# How a minibinder meets a bacterial DUF2493 protein

The surface this binder covers is a short stretch of helix, rich in tyrosine and charged side chains, together with nearby loop residues. It belongs to a bacterial DUF2493 domain-containing protein, and the 64-residue minibinder meets it with several strands and a loop. All structures and effects here are computed: a prediction, not an assay, decides each outcome.

Target sequence: MRVAIVGSRDRKDREAVAAAVRALPSGTVVVSGGCDGPDIWAAETARECGLEVVEHLPDLTGCRRRHEYTEAYYARNRVVAADCDQMIAFVNQARKGGTEYTIKQALKAGKPVQIM

Starting binder: MTEEEILQEIRKRYGNDAKIIKSEEFYGPYDYTAYYFTYNGEYYVAYYYEDVDDIEFYPDKENQ

This is the structural model for those sequences.
Amino acid sequence: MRVAIVGSRDRKDREAVAAAVRALPSGTVVVSGGCDGPDIWAAETARECGLEVVEHLPDLTGCRRRHEYTEAYYARNRVVAADCDQMIAFVNQARKGGTEYTIKQALKAGKPVQIM
Amino acid sequence: MTEEEILQEIRKRYGNDAKIIKSEEFYGPYDYTAYYFTYNGEYYVAYYYEDVDDIEFYPDKENQ
């Protein structure tokens, strides 16, 4: 089973992310976008637990204009949502940002999303 | 900048018949609002970067 752990860089509760990863069954593959915050904390904890980690990083090759960088991050978020069987998302209070986009992509694909 | 102010910037550059169709917020290394608009039967996008109060204009090739 492939579980994406995504979340807002505004989150400060590293231990909540770690606890969610430690609760995953053995043999779970953790899918991460590699962002600061929950993404990195999840990857770090998964490796400590002996779980496989798959990271999808944005492809910034050829980016020149400001919007192109952000578009590359959104494209990476689509890959994360596509590569998982289910998602755990650590959201911010405003419910705004790239994490919300990633949740939407997973939900459109019929994948369960747990909101933290 | 308000959507009304954005529309004034679009019309200043393109013409008074320009019309905003929709907008969408994006968050990343650069936060911006994309304002999709039409002018002379063609589709365009304006990216507004609030933090630096800057606006950029491009053809919207997806709708061409």

Each variant is made from the parent, the best design so far, and compared with it.

## The strands facing the target helix

Binder Y27 touches target G97 and hydrogen-bonds through its backbone to target Y74. Binder Y49 lies against target R66 and bonds to the backbone of target H67, while binder E56 forms a salt bridge with R66. Is predicted binding enhanced by Y27M+Y49Q+E56Y?

Result: No, greatly diminished. The binder can no longer be placed with confidence. Two rings and a charge are replaced together, so no single substitution takes the blame.

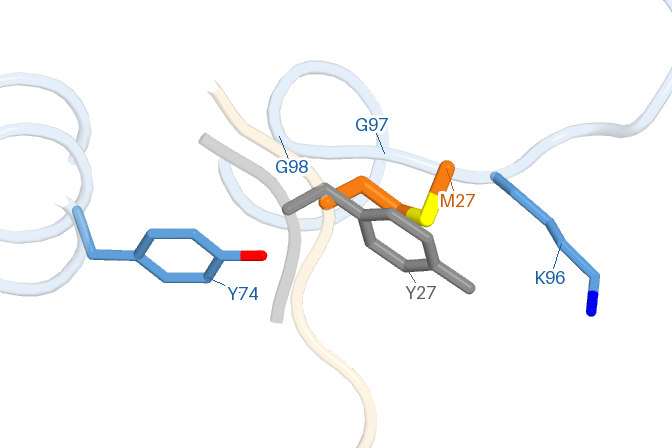
Y27M overlaid on the parent's pose, with the old side chain gray, the new one orange, and target Y74, K96, G97 and G98 blue. These views use one predicted model apiece and draw its polar contacts as dashes; the description keeps to bonds found in a majority of the models.

Binder F26 rests on target Y74, D54 pairs with target R66, and Y58 touches target R65 and H67, hydrogen-bonding to the former. Is F26L+D54L+Y58R expected to bind more tightly or more loosely than the parent?

Result: Neither; it is predicted to bind about as well, and the parent stays. L26 still meets Y74, L54 has no steady contact, and R58 brings a like charge beside R65. Target R66 also loses binder E56 but gains binder D51 and V52, which may compensate.

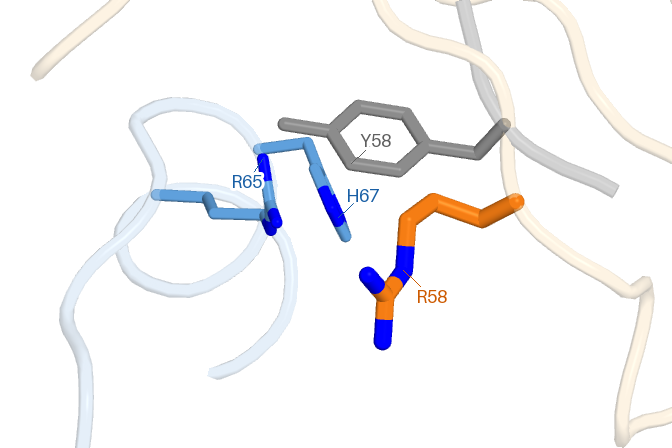
Y58R beside target R65 and H67.

Binder Y49 spans target R66 and the H67 backbone. Would Y49V alone hurt the binder's modelled grip?

Result: Yes, severely, and no reliable complex emerges. Valine lacks the hydroxyl and is probably too short to reach either partner.

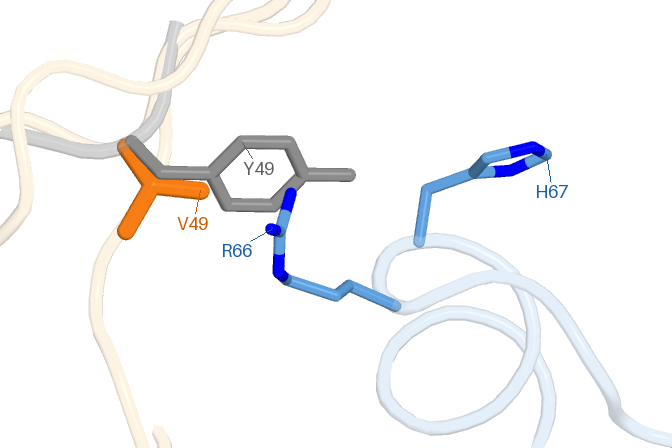
Y49V overlaid on the parent's pose, near target R66 and H67.

Binder Y47 sits against target H67 and hydrogen-bonds to target E71. Does Y47Q make the predicted association less stable?

Result: Yes, far less stable, leaving the binder's position uncertain. Glutamine can form hydrogen bonds, so the loss suggests that tyrosine's ring or reach matters.

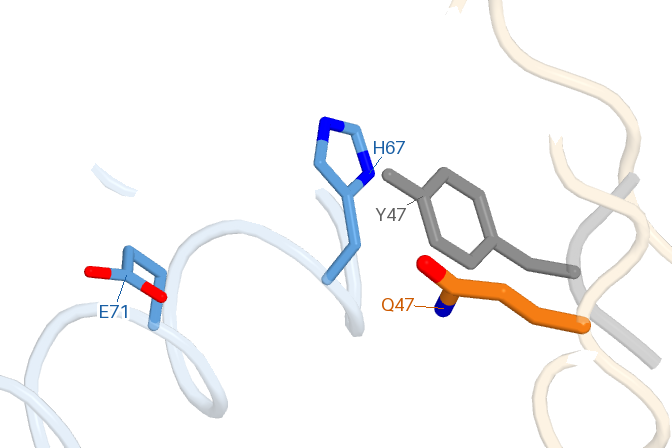
Y47Q with target H67 and E71.

## Around target R66 and H67

Binder D54 forms a salt bridge with target R66. What does D54E do to computed affinity?

Result: Computed affinity increases, and D54E joins the parent. The bridge to R66 remains. Glutamate's extra methylene may let the charges meet in a more comfortable geometry.

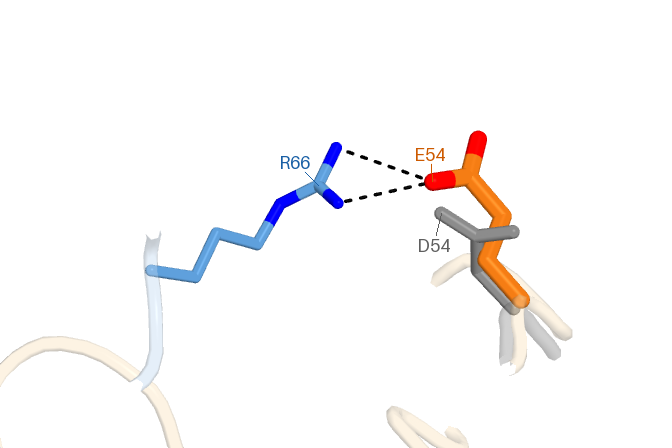
D54E beside target R66.

Next door, binder D53 makes no lasting contact with the target. Is D53N predicted to strengthen or weaken binding?

Result: Neither; predicted binding stays about the same, and D53 is kept. Asparagine finds no partner either, so this charge seems unimportant to the interface.

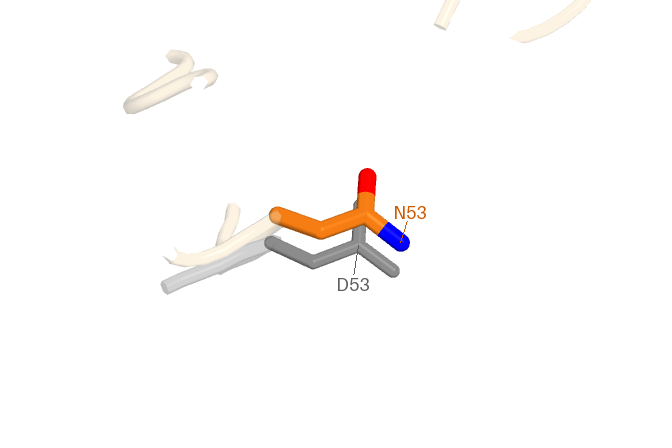
D53N, with no target residue near enough to draw.

Binder P29 nestles against target Y69, T70 and Y73, while E56 pairs with target R66. Is predicted binding enhanced by P29H+E56W?

Result: No, sharply diminished, with no dependable placement. Histidine may fit poorly where compact proline sits, and tryptophan cannot form a salt bridge, but the two effects cannot be separated.

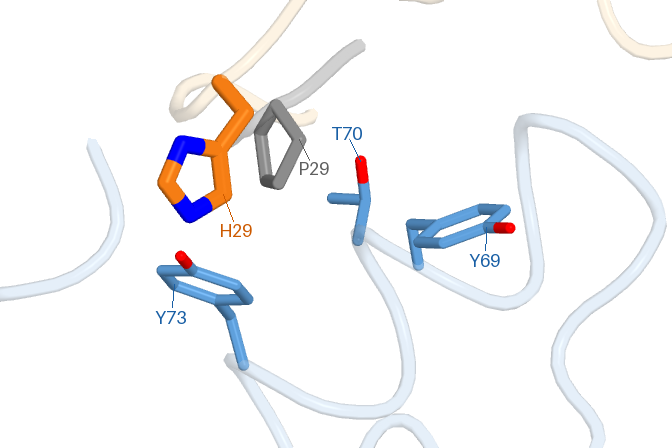
P29H overlaid on the parent's pose, near target Y69, T70 and Y73.

Binder Y47 contacts both H67 and the acidic E71 of the target. Should Y47R bind more tightly or more loosely than the parent?

Result: Much more loosely, according to the prediction, which yields no trustworthy arrangement. Arginine could in principle pair with E71, but it apparently cannot replace an aromatic ring against H67.

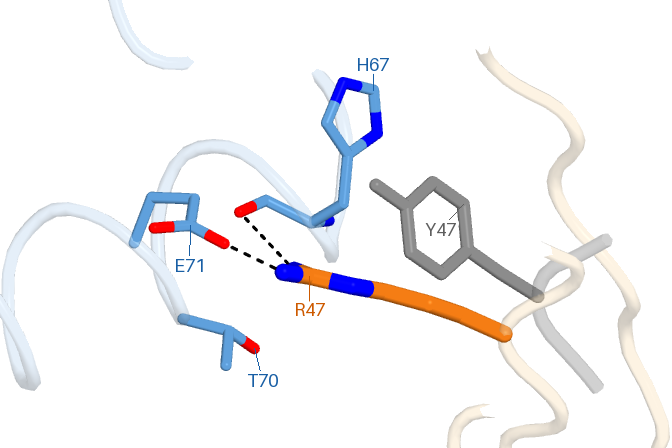
Y47R with target H67, T70 and E71.

Binder Y49 leans on target R66 and hydrogen-bonds to the target backbone at H67. Would Y49Q by itself hurt the modelled grip?

Result: Yes, badly. Q49 still touches R66, but the bond to H67 is gone. Together with the valine variant, this suggests the position needs tyrosine's length to deliver a polar tip to that backbone.

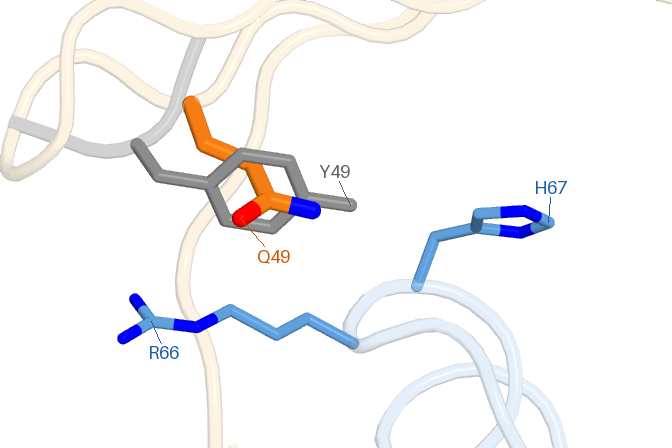
Y49Q beside target R66 and H67.

## The binder's loop and the aromatics around it

Binder F26 contacts target Y74, and Y32 covers target H67 and T70. Does F26L+Y32N make the computed association less stable?

Result: Yes, much less stable, and the model cannot settle on a complex. Because F26L is tolerated in an earlier combination, losing the Y32 ring is the likelier cause, although Y32N is not tested alone.

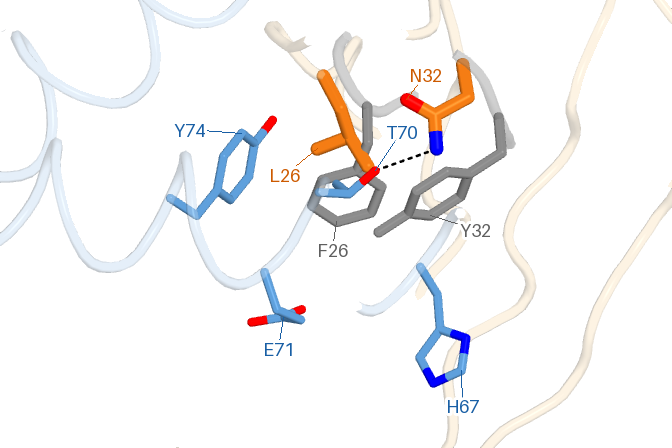
F26L+Y32N with target H67, T70, E71 and Y74.

Binder Y30 lies along target R66 and Y69, and its backbone hydrogen-bonds to target T70. How does Y30F affect predicted affinity?

Result: There is no discernible effect, so the parent keeps Y30. Phenylalanine preserves all those contacts, suggesting that the ring and backbone do the work and the hydroxyl adds little.

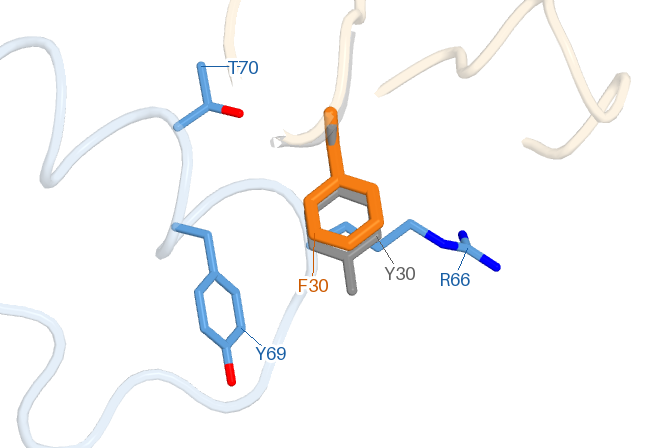
Y30F with target R66, Y69 and T70.

Binder Y49 engages target R66 and H67, E54 pairs with R66, and Y58 meets target R65 and H67. Is Y49N+E54R+Y58W predicted to strengthen or weaken binding?

Result: Predicted to weaken it greatly, with no credible binding position. Shortening Y49 could be enough, given the single substitutions there, and R54 may also repel R66. The tryptophan's own effect is unknown.

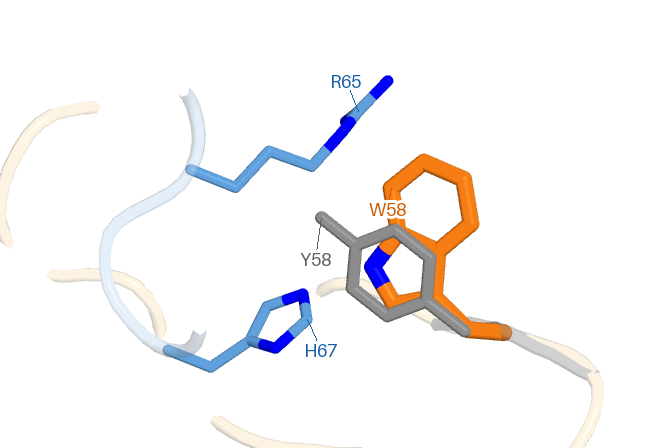
Y58W overlaid on the parent's pose, near target R65 and H67.

## The rim and positions beyond it

Binder K22 has no steady target partner, while F26 rests on target Y74. Is predicted binding enhanced by K22R+F26M?

Result: Yes, enhanced, and both substitutions pass into the parent. M26 keeps the Y74 contact, and R22 remains unpartnered. Flexible methionine may fit the target's ring better, but the contacts do not reveal which change helps.

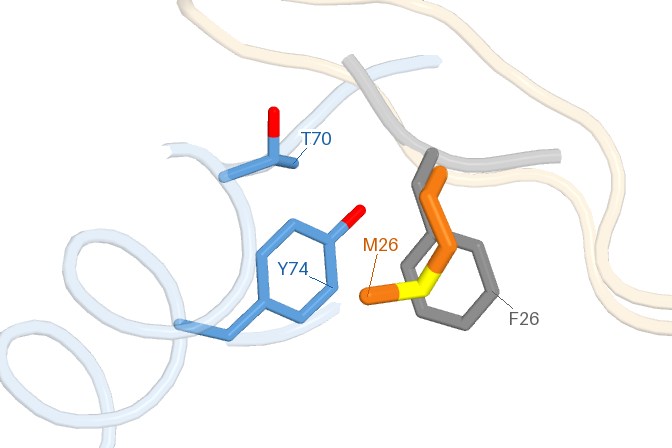
F26M beside target T70 and Y74.

Binder N40 and D51 sit in loops without lasting target contacts, and E56 bridges to target R66. Is N40D+D51A+E56D expected to bind more tightly or more loosely than the parent?

Result: More tightly in the prediction, making this the new parent. D56 retains the salt bridge, while D40 and A51 gain no contacts. The shorter acid may suit R66, though any of these substitutions could contribute.

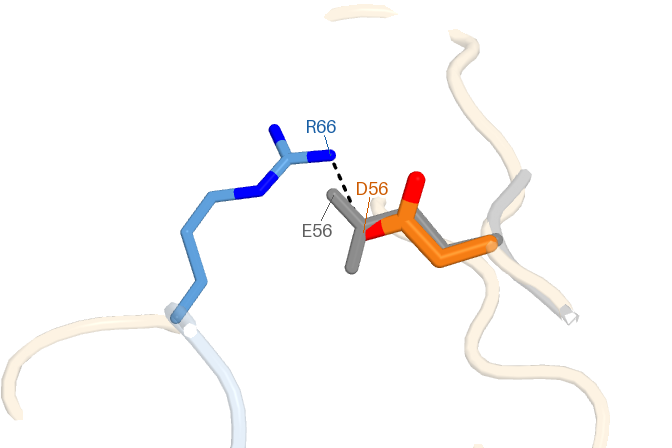
E56D beside target R66.

In this parent, binder Y27 touches target K96 and G97 and bonds through its backbone to target Y74. Binder P29 fits against target Y69, T70 and Y73. Would Y27Q+P29I hurt the modelled grip?

Result: Yes, heavily, and the binder's placement becomes unreliable. Removing the ring may cost contact with the target's loop, while removing proline may loosen the binder's own.

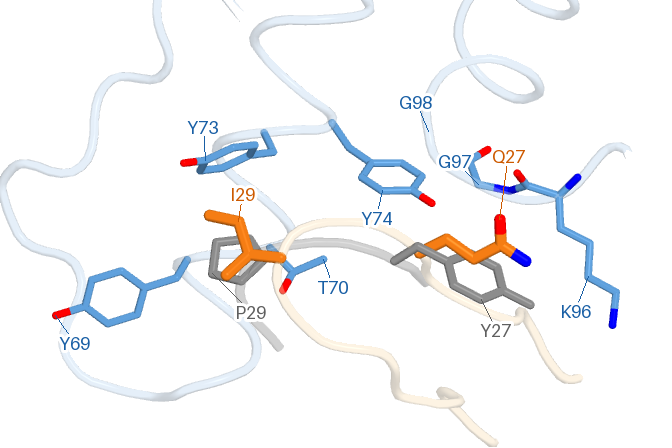
Y27Q+P29I overlaid on the parent's pose, near target Y69, T70, Y73, Y74, K96 and G97.

Binder T2, Y39 and E62 all lack steady contact with the target. Does T2N+Y39F+E62K make the predicted association less stable?

Result: No, predicted stability is about the same, and the parent stands. None of the new side chains engages the target, which probably explains why even a charge reversal is tolerated.

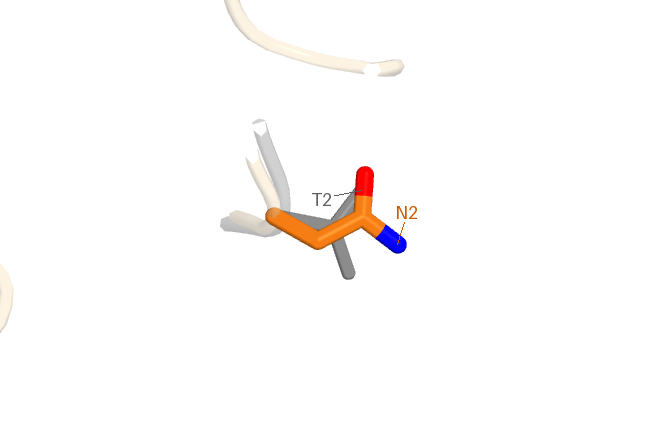
T2N, with no target residue close enough to show.

## Along the target helix, from R66 to Y73

Binder G28 only grazes target T70, P29 meets target Y69, T70 and Y73, and E54 pairs with target R66. What is the effect of G28A+P29V+E54I on computed affinity?

Result: Computed affinity falls steeply, and no convincing complex forms. The glycine–proline pair may set a turn that alanine and valine cannot reproduce. Isoleucine also removes a charge, although an earlier combination tolerates leucine there.

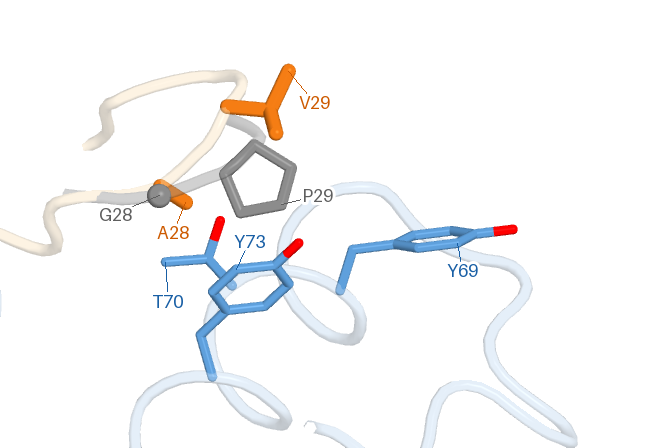
G28A+P29V overlaid on the parent's pose, near target Y69, T70 and Y73.

Binder Y47 contacts target H67 and E71, while Y49 contacts target R66 and the H67 backbone. Is Y47L+Y49V predicted to strengthen or weaken binding?

Result: Predicted to weaken it drastically, leaving the bound position in doubt. Hydrophobic side chains alone appear insufficient, as these lack the tyrosines' rings, reach and hydrogen bonds.

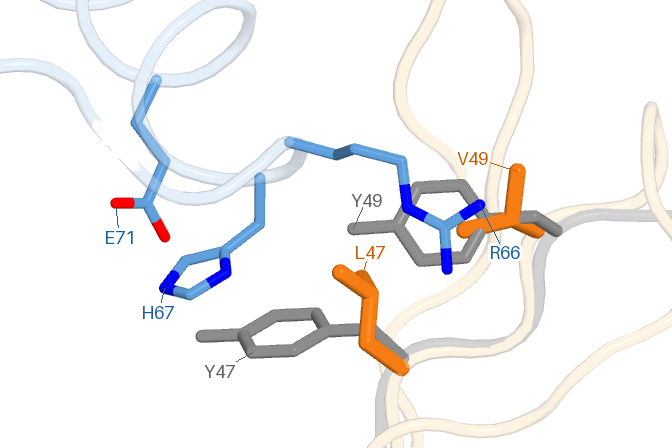
Y47L+Y49V overlaid on the parent's pose, near target R66, H67 and E71.

## What this target wants from a binder

The best design carries K22R+F26M+N40D+D51A+D54E+E56D. It is predicted to bind far better than the starting binder, with a confidently modelled interface.

Final binder: MTEEEILQEIRKRYGNDAKIIRSEEMYGPYDYTAYYFTYDGEYYVAYYYEAVDEIDFYPDKENQ

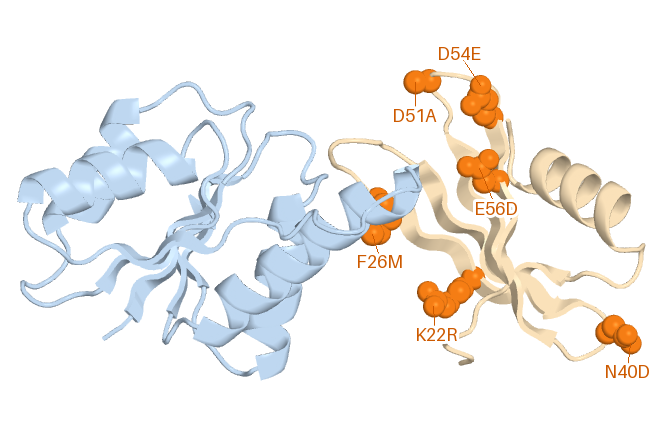
The final complex, with the target pale blue, the binder pale orange, and side chains that differ from the start as orange spheres.

The predictions favor tyrosines at binder positions 47 and 49, where rings lie against target H67 and R66 and hydroxyls can reach E71 and the H67 backbone. Every tested replacement fares far worse. The evidence for keeping binder Y27, G28, P29 and Y32 is less direct, since they change only in combinations. Position 30 accepts either tyrosine or phenylalanine.

Around that core, the predictions favor acids facing target R66, with glutamate preferred to aspartate at binder position 54 and aspartate at 56 in the best design. A hydrophobic side chain at 26, finally methionine, covers target Y74, while binder Y58 covers target R65 and H67 but appears replaceable. Positions without target contacts generally allow more freedom. The changes to avoid are those that strip the central tyrosines or replace the loop's proline.